# Side-chain changes in a minibinder against a DUF86 domain-containing protein

The starting design is a 69-residue minibinder with four helices, seated against a mostly helical face of a DUF86 domain-containing protein from Alphaproteobacteria. All structures and outcomes here are computed predictions, with no experimental measurement behind them.

Target sequence: MPPEKDERAALVDMLEFVHEIRSFVQGRSRQDLDTDRALLRALERMLELVGECARRVSEGTRRAYPSIPWRAMIGMRNIIAHEYGRVDLDLVWRTAQREMPPVAEALELVVASLTPPQ

Starting binder: MYEPLSREEIDRFLDVVFEMMGDEARITVEYYRKLGREDPEAFNERLEDLMDGFATKDDLDEVFRRMRE

The two are predicted to dock like this:
């Protein structure tokens, strides 16, 4: 796949994963991670996928949208890949609950900007 | 990197990474610092993977250059 089309797909996928994270945490609390292992695994997997997508975004695009914390999301993916379910639960929760909503809003603008003009 | 970093050099390495990348890197760097303090041998073996996508080769070259200052 050409690099430009790969980047577009990564951004679209990234937005979808961030929306799913928001859905998973809706109506939940940090304490649910202590007992609901399915929720924890879902959040870890989605956060890992978000970081994987961020790795495929070009430096030019990342610089154009500096409000999105690209390195933090890639770093989060690297952390999850090394811990296999032993990641700090406060970190998982804060990332999912606090950091992902503004990322979703910013990504909507990025994805909209990639639509060709009519 | 084929020469291992001592525990103290890992701390310096990560200090420089944070200086170059700023607050966006803070959580990741502090996590990597914990890894390096607990198991420096594992940190050295995994360094490339830990930095994959997080820091470019040019970034890492600059980090090592600054460490020698």
């Amino acid at each position: 796949m050409p690099p430009e089309k790969d980047e577009r797909a990564a951004l679209v996928d990234m937005l979808e994963f961030v929306h799913e994270i928001r859905s998973f945490v809706q109506g939940r609390s940090r304490q649910d991670l202590d007992t609901d292992r399915a929720l924890l695994r879902a959040l870890e997997r989605m956060l890992e996928l978000v970081g994987e997508c961020a790795r495929r975004v070009s430096e030019g695009t990342r610089r154009a949208y500096p409000s999105i914390p690209w390195r933090a999301m890639i770093g989060m993916r690297n952390i999850i890949a090394h811990e296999y379910g032993r990641v700090d639960l406060d970190l998982v929760w804060r990332t999912a609950q606090r950091e992902m909503p503004p990322v979703a809003e910013a990504l909507e603008l990025v994805v909209a900007s990639l639509t060709p003009p009519q | 990197m084929y020469e291992p970093l001592s525990r103290e050099e890992i701390d310096r390495f990560l200090d420089v990474v944070f200086e170059m990348m700023g607050d966006e890197a803070r959580i990741t760097v502090e996590y990597y610092r914990k890894l390096g303090r607990e198991d420096p041998e594992a940190f050295n073996e995994r360094l490339e993977d830990l930095m994959d996508g997080f820091a470019t080769k040019d970034d890492l070259d600059e980090v090592f250059r600054r460490m020698r200052e």

The binder's Met21, Glu24, Phe54 and Asp59 gather around target Arg71. Along binder helix 2, Ile27, Thr28 and Tyr31 lie against target Leu91, Gly75 and Ile79, respectively. Binder Tyr32, Leu50 and Asp52 hydrogen-bond to target Asn78, and Asp52 also pairs with target Arg55.

## Round 1: D59E

Asp59, in binder helix 4, forms a salt bridge with target Arg71. With D59E, the binder is predicted to outperform the starting design. Glu59 keeps the bridge, and its extra methylene may let the charges meet more comfortably. This variant becomes the current lead.

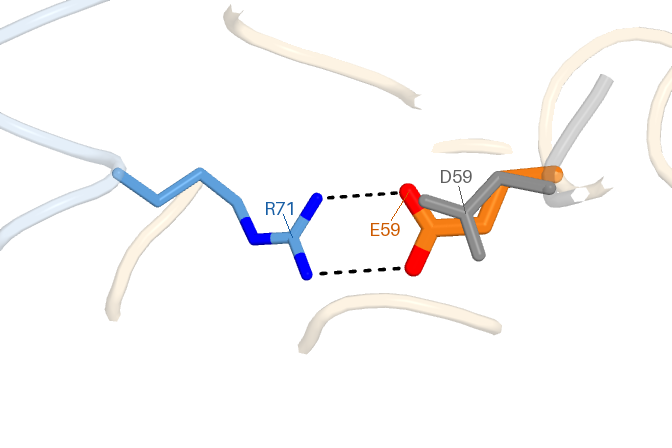
D59E beside target Arg71, with the old side chain in gray, the new one in orange and the target in blue. Dashes in these pictures mark polar contacts in a single prediction; the discussion ignores those that don't recur across predictions.

## Round 2: E24M, D52M and F54P

Binder Glu24 touches target Pro69, Arg71 and Ala72 and hydrogen-bonds to the backbone of Trp70 and Arg71. In the binder's loop, Asp52 engages target Arg55 and Asn78, while Phe54 meets target Arg71 and Gly75. For predicted binding, changing all three is very harmful.

The binder shifts, with Met24 reaching target Met73, Glu99 and Met100. Met52 has no stable partner, and Pro54 only grazes target Arg71. Losing several polar anchors probably unseats the binder, though no single change can be blamed.

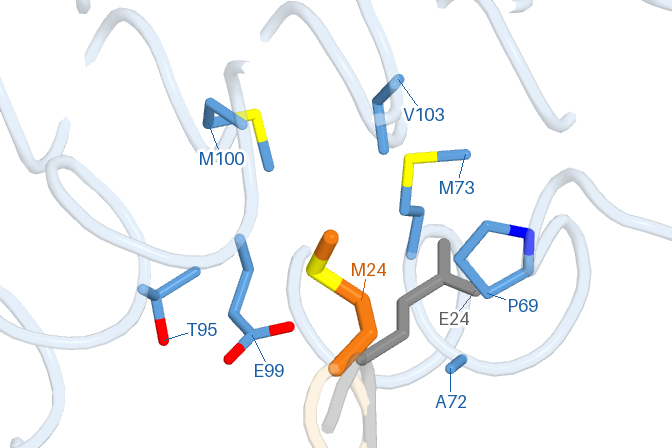
E24M, with the old binder overlaid on the new pose, near target Pro69, Ala72, Met73, Glu99 and Met100.

## Round 3: R46G, L50G and E59A

In binder helix 3, Arg46 and Leu50 rest on target His82, and Leu50 makes a backbone hydrogen bond to target Asn78. Binder Glu59 pairs with target Arg71. The computed effect of these changes is strongly unfavorable.

No reliable bound arrangement emerges, so new contacts cannot be read. Two glycines could loosen the helix while alanine removes a salt bridge, but their effects are not separated.

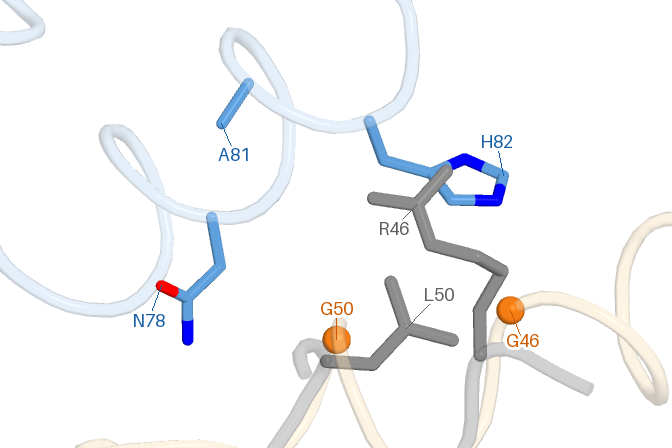
L50G and R46G with target Asn78, Ala81 and His82.

## Round 4: M21F

Met21, in binder helix 1, lies against target Arg71. Relative to the current lead, modelled binding stays about the same with M21F. Phe21 covers the same arginine, suggesting that either nonpolar side chain serves, although binder Glu24 and Thr28 lose some contacts. The lead keeps methionine.

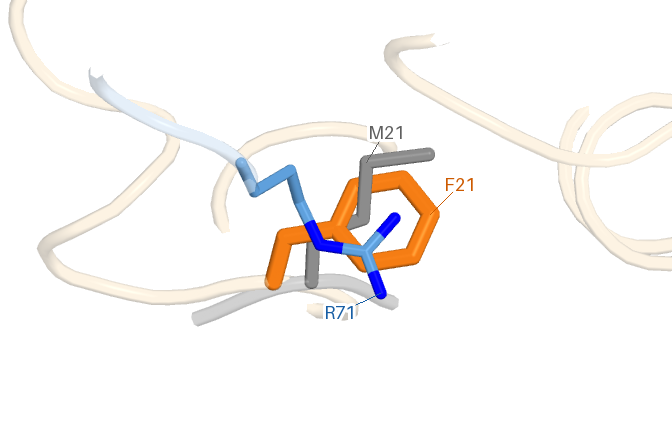
M21F next to target Arg71.

## Round 5: A42L

Ala42, in binder helix 3, makes no lasting contact with the target. The A42L variant is expected to bind on par with the current lead. Leucine finds no partner either, which likely explains the indifference, and it is not adopted.

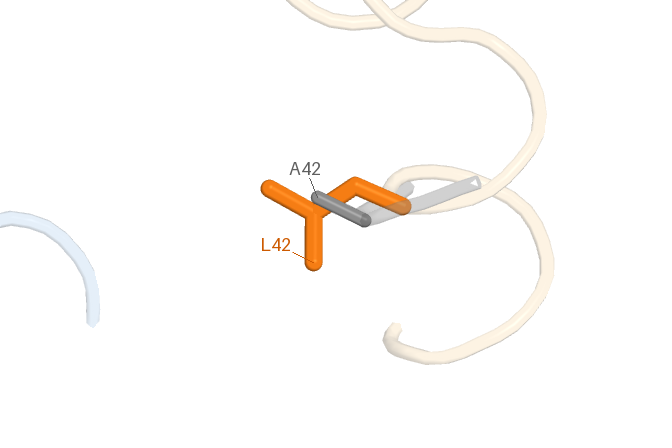
A42L, with no target residue near enough to draw.

## Round 6: E24Y

Glu24, in binder helix 2, sits against target Pro69, Arg71 and Ala72, hydrogen-bonding to the backbone there. With E24Y, the binder is predicted to fall far short of the current lead.

Tyr24 merely brushes target Ala72, and binder Phe54 loses its backbone hydrogen bond to target Arg71. A carboxylate is well suited to accepting hydrogen bonds from backbone NH groups, a job the bulky phenol apparently cannot take over.

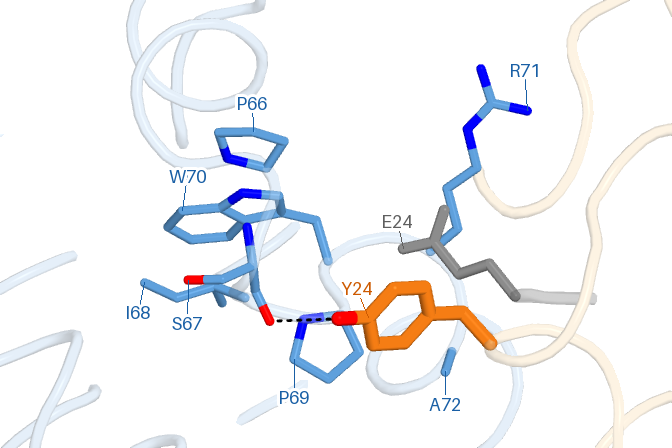
E24Y beside the target stretch from Pro66 to Ala72.

## Round 7: F54L

Phe54, in the binder's loop, rests on target Arg71 and Gly75 and makes a backbone hydrogen bond to that arginine. For modelled binding, F54L is highly damaging.

Leu54 still touches target Arg71 but loses the hydrogen bond and the Gly75 contact. A flat ring probably fits over the arginine and the exposed glycine surface better than a branched side chain does.

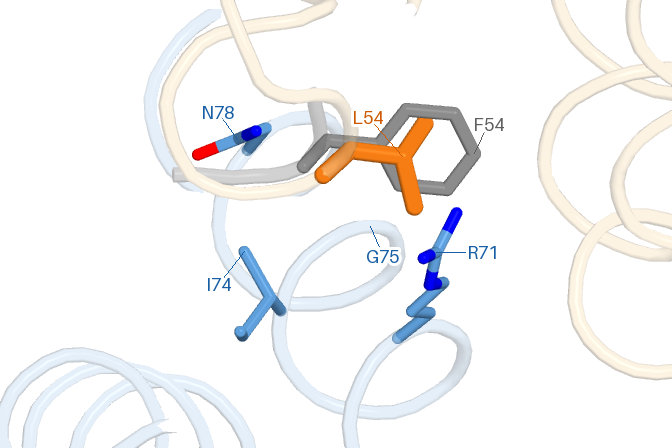
F54L with target Arg71, Ile74, Gly75 and Asn78.

## Round 8: A55Y

Ala55, in the same binder loop, only skims target Arg71. The predicted effect of A55Y is unfavorable. Tyrosine engages the arginine no further, while binder Leu50 loses its hold on target Asn78 and His82. The added bulk may disturb how the loop and the neighboring helix sit.

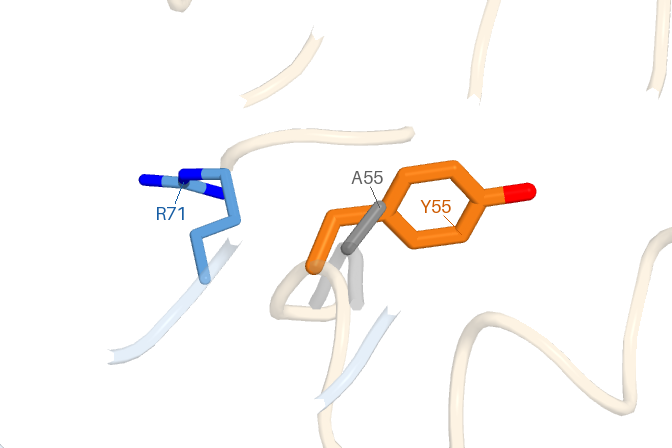
A55Y near target Arg71.

## Round 9: Y31L

Tyr31, in binder helix 2, lies against target Ile79 and Glu83 and hydrogen-bonds to the latter. Relative to the current lead, computed binding deteriorates sharply with Y31L.

Leu31 touches target Ile79 and Leu91 but lets go of Glu83. A new salt bridge from binder Arg46 to that glutamate does not make up the loss. The site seems to favor tyrosine's combination of a ring and a hydrogen-bond donor.

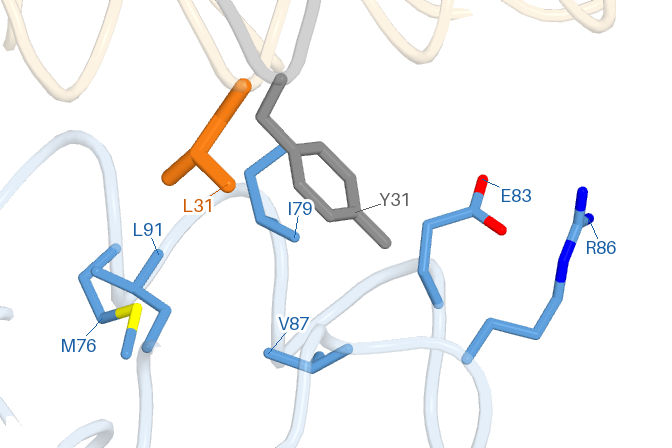
Y31L among target residues including Ile79, Glu83 and Leu91.

## Round 10: G53Q

Gly53, in the binder's loop, makes only glancing contact with target Arg55, Arg62 and Ile74. The G53Q variant is expected to bind more weakly than the current lead.

Gln53 settles against target Arg55 and Ile74 and hydrogen-bonds to Arg62, but binder Thr28 and Leu50 lose their packing. Glycine may permit a loop shape that matters more than the added contacts.

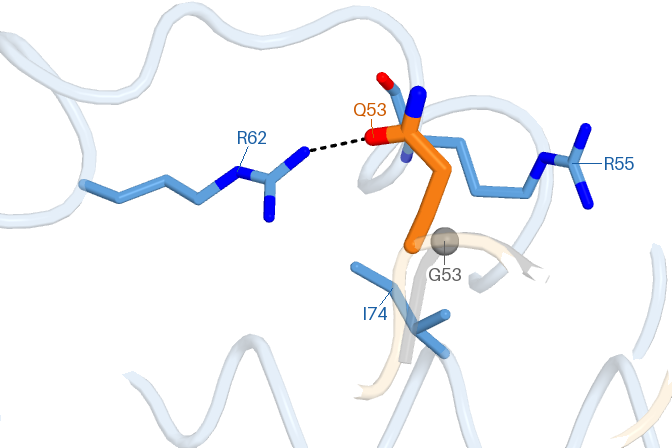
G53Q with target Arg55, Arg62 and Ile74.

## Round 11: F54Y

F54Y adds a hydroxyl to the binder ring that covers target Arg71 and Gly75. This binder is predicted to underperform the current lead.

Tyr54 keeps those contacts and adds target Ile74, but binder Glu24 loses its hydrogen bonds to the target backbone. Retaining the ring may explain why this costs less than leucine, while the hydroxyl seems to unsettle the surrounding fit.

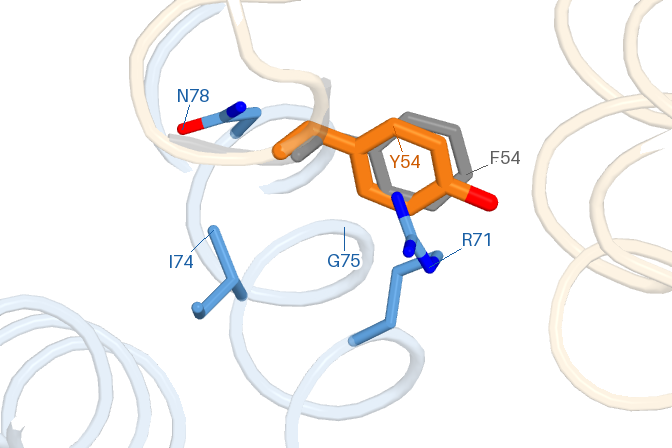
F54Y with target Arg71, Ile74, Gly75 and Asn78.

## Round 12: M21Q

M21Q puts an amide where binder Met21 leans on target Arg71. For predicted binding, the change is harmful. Gln21 still touches the arginine, but binder Tyr31 loses its hydrogen bond to target Glu83. Since phenylalanine is tolerated, this position probably prefers a nonpolar surface.

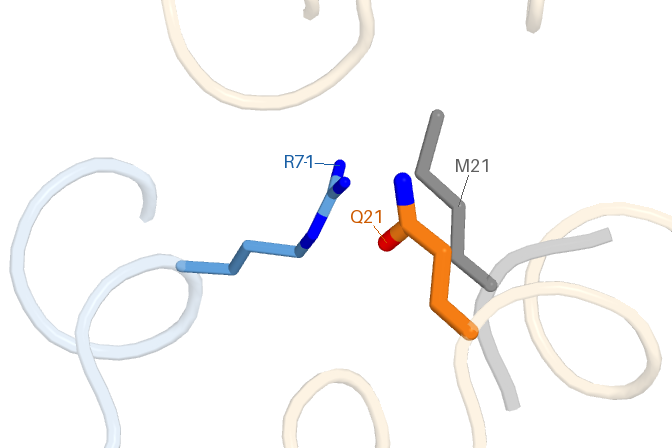
M21Q next to target Arg71.

## Round 13: G53D

G53D places an acid where binder Gly53 lightly touches target Arg55, Arg62 and Ile74. Its computed effect on binding is unfavorable. Asp53 forms a salt bridge with target Arg55, yet binder Thr28 and Leu50 lose packing, as they do with glutamine. That again suggests the loop benefits from glycine's conformational freedom.

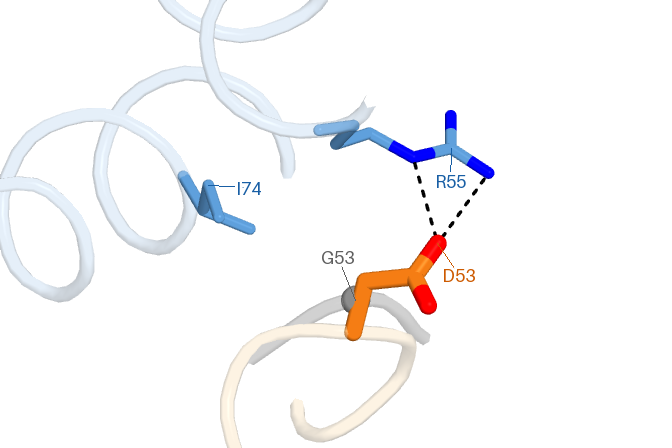
G53D with target Arg55 and Ile74.

## Round 14: M51F

Met51, in binder helix 3, just grazes target Asn78. Relative to the current lead, predicted binding improves with M51F.

Phe51 has equally little contact with the target. Elsewhere, binder Tyr31 gains target Leu91, while binder Glu24 loses target Trp70 and Ala72, so the contacts do not explain the gain. M51F joins D59E in the current lead.

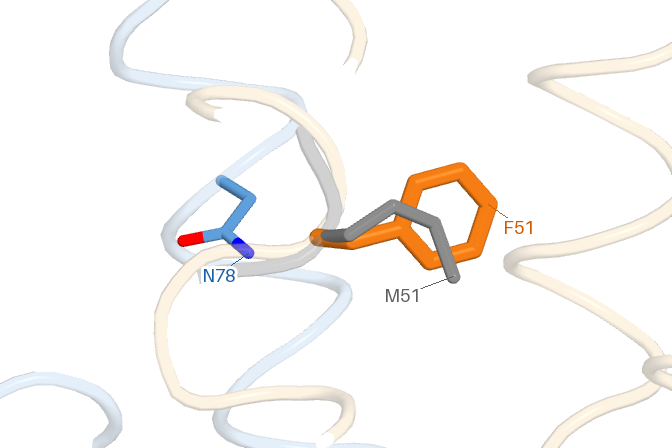
M51F near target Asn78.

## Round 15: G53D with Phe51 present

Binder Gly53 still sits at the fringe of target Arg55, Arg62 and Ile74. On this background, the G53D variant is expected to bind less well than the current lead. Asp53 pairs with target Arg55 while binder Asp52 loses that bridge, so the adjacent acids may compete, on top of any cost of losing glycine.

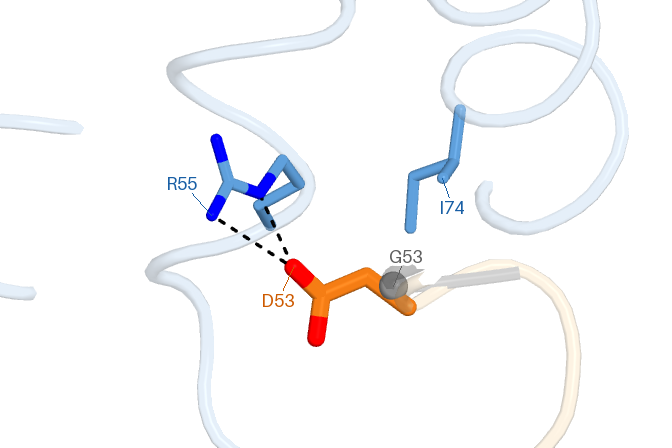
G53D beside target Arg55 and Ile74.

## Round 16: A42L with Phe51 present

Binder Ala42 remains without a consistent target partner. With A42L, the binder is predicted to perform like the current lead. Leu42 also stays out of the interface, presumably too remote to matter, and the lead keeps alanine.

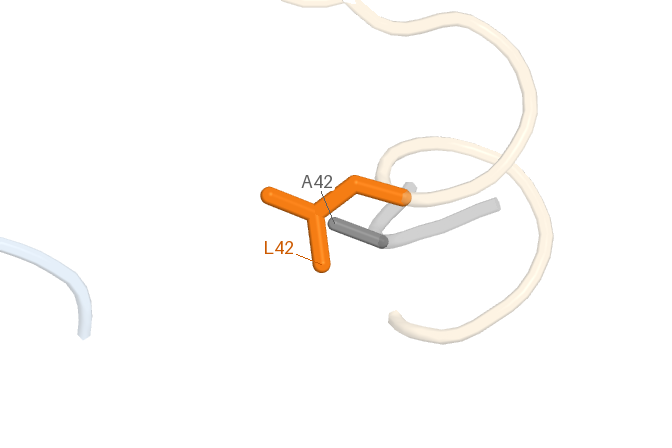
A42L, with no target residue within drawing range.

## Round 17: M21F, Y32L and L50A

Binder Met21 rests on target Arg71, and binder Tyr32 now only skims target Gly75, Asn78 and Ile79. Binder Leu50 makes a backbone hydrogen bond to target Asn78. For modelled binding, the three changes together are beneficial, and all are kept.

Phe21 stays on the arginine, Leu32 has no stable target contact, and Ala50 preserves the backbone bond. Binder Asp49 gains hydrogen bonds to target Asn78 and His82, and binder Arg46 settles against His82, though some packing on target Gly75 and Leu91 is lost. Smaller side chains may let helix 3 seat differently, but no single change can be credited.

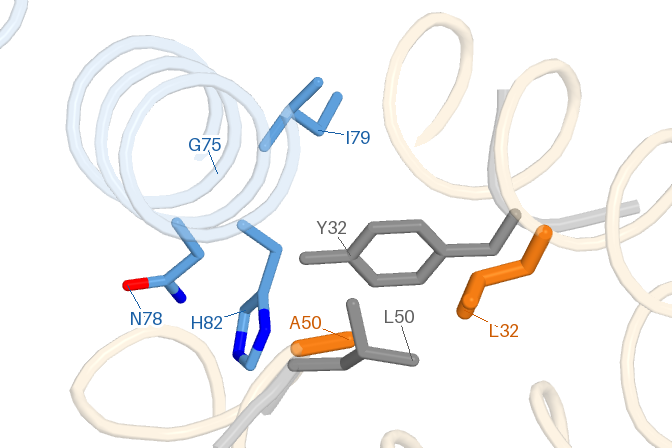
L50A and Y32L with target Gly75, Asn78, Ile79 and His82.

## The final design and what the target favors

The best design carries M21F, Y32L, L50A, M51F and D59E. It is predicted to bind far better than the start, with a confidently modelled interface.

Final binder: MYEPLSREEIDRFLDVVFEMFGDEARITVEYLRKLGREDPEAFNERLEDAFDGFATKDELDEVFRRMRE

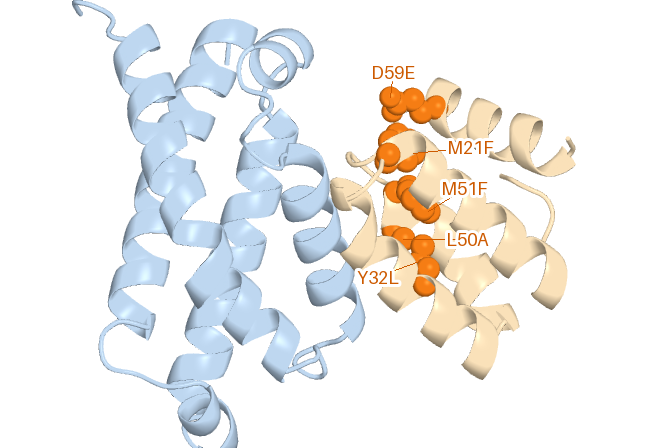
The whole final complex, with the target in pale blue, the binder in pale orange and side chains that differ from the start as orange spheres.

The predictions favor surrounding target Arg71 with glutamates at binder positions 24 and 59, a nonpolar residue at 21 and phenylalanine at 54. They also favor binder Tyr31 against target Ile79 and Glu83, and phenylalanine at binder position 51, for unclear reasons. The best model holds target Asn78 through backbone hydrogen bonds from binder Asp49, Ala50 and Asp52, and pairs binder Asp52 and Arg46 with target Arg55 and Glu83, respectively.

On the binder, the predictions argue against tyrosine at 24, 54 or 55, leucine at 31 or 54, and glutamine at 21. They prefer glycine at 53, even when a larger residue there offers a new hydrogen bond or salt bridge.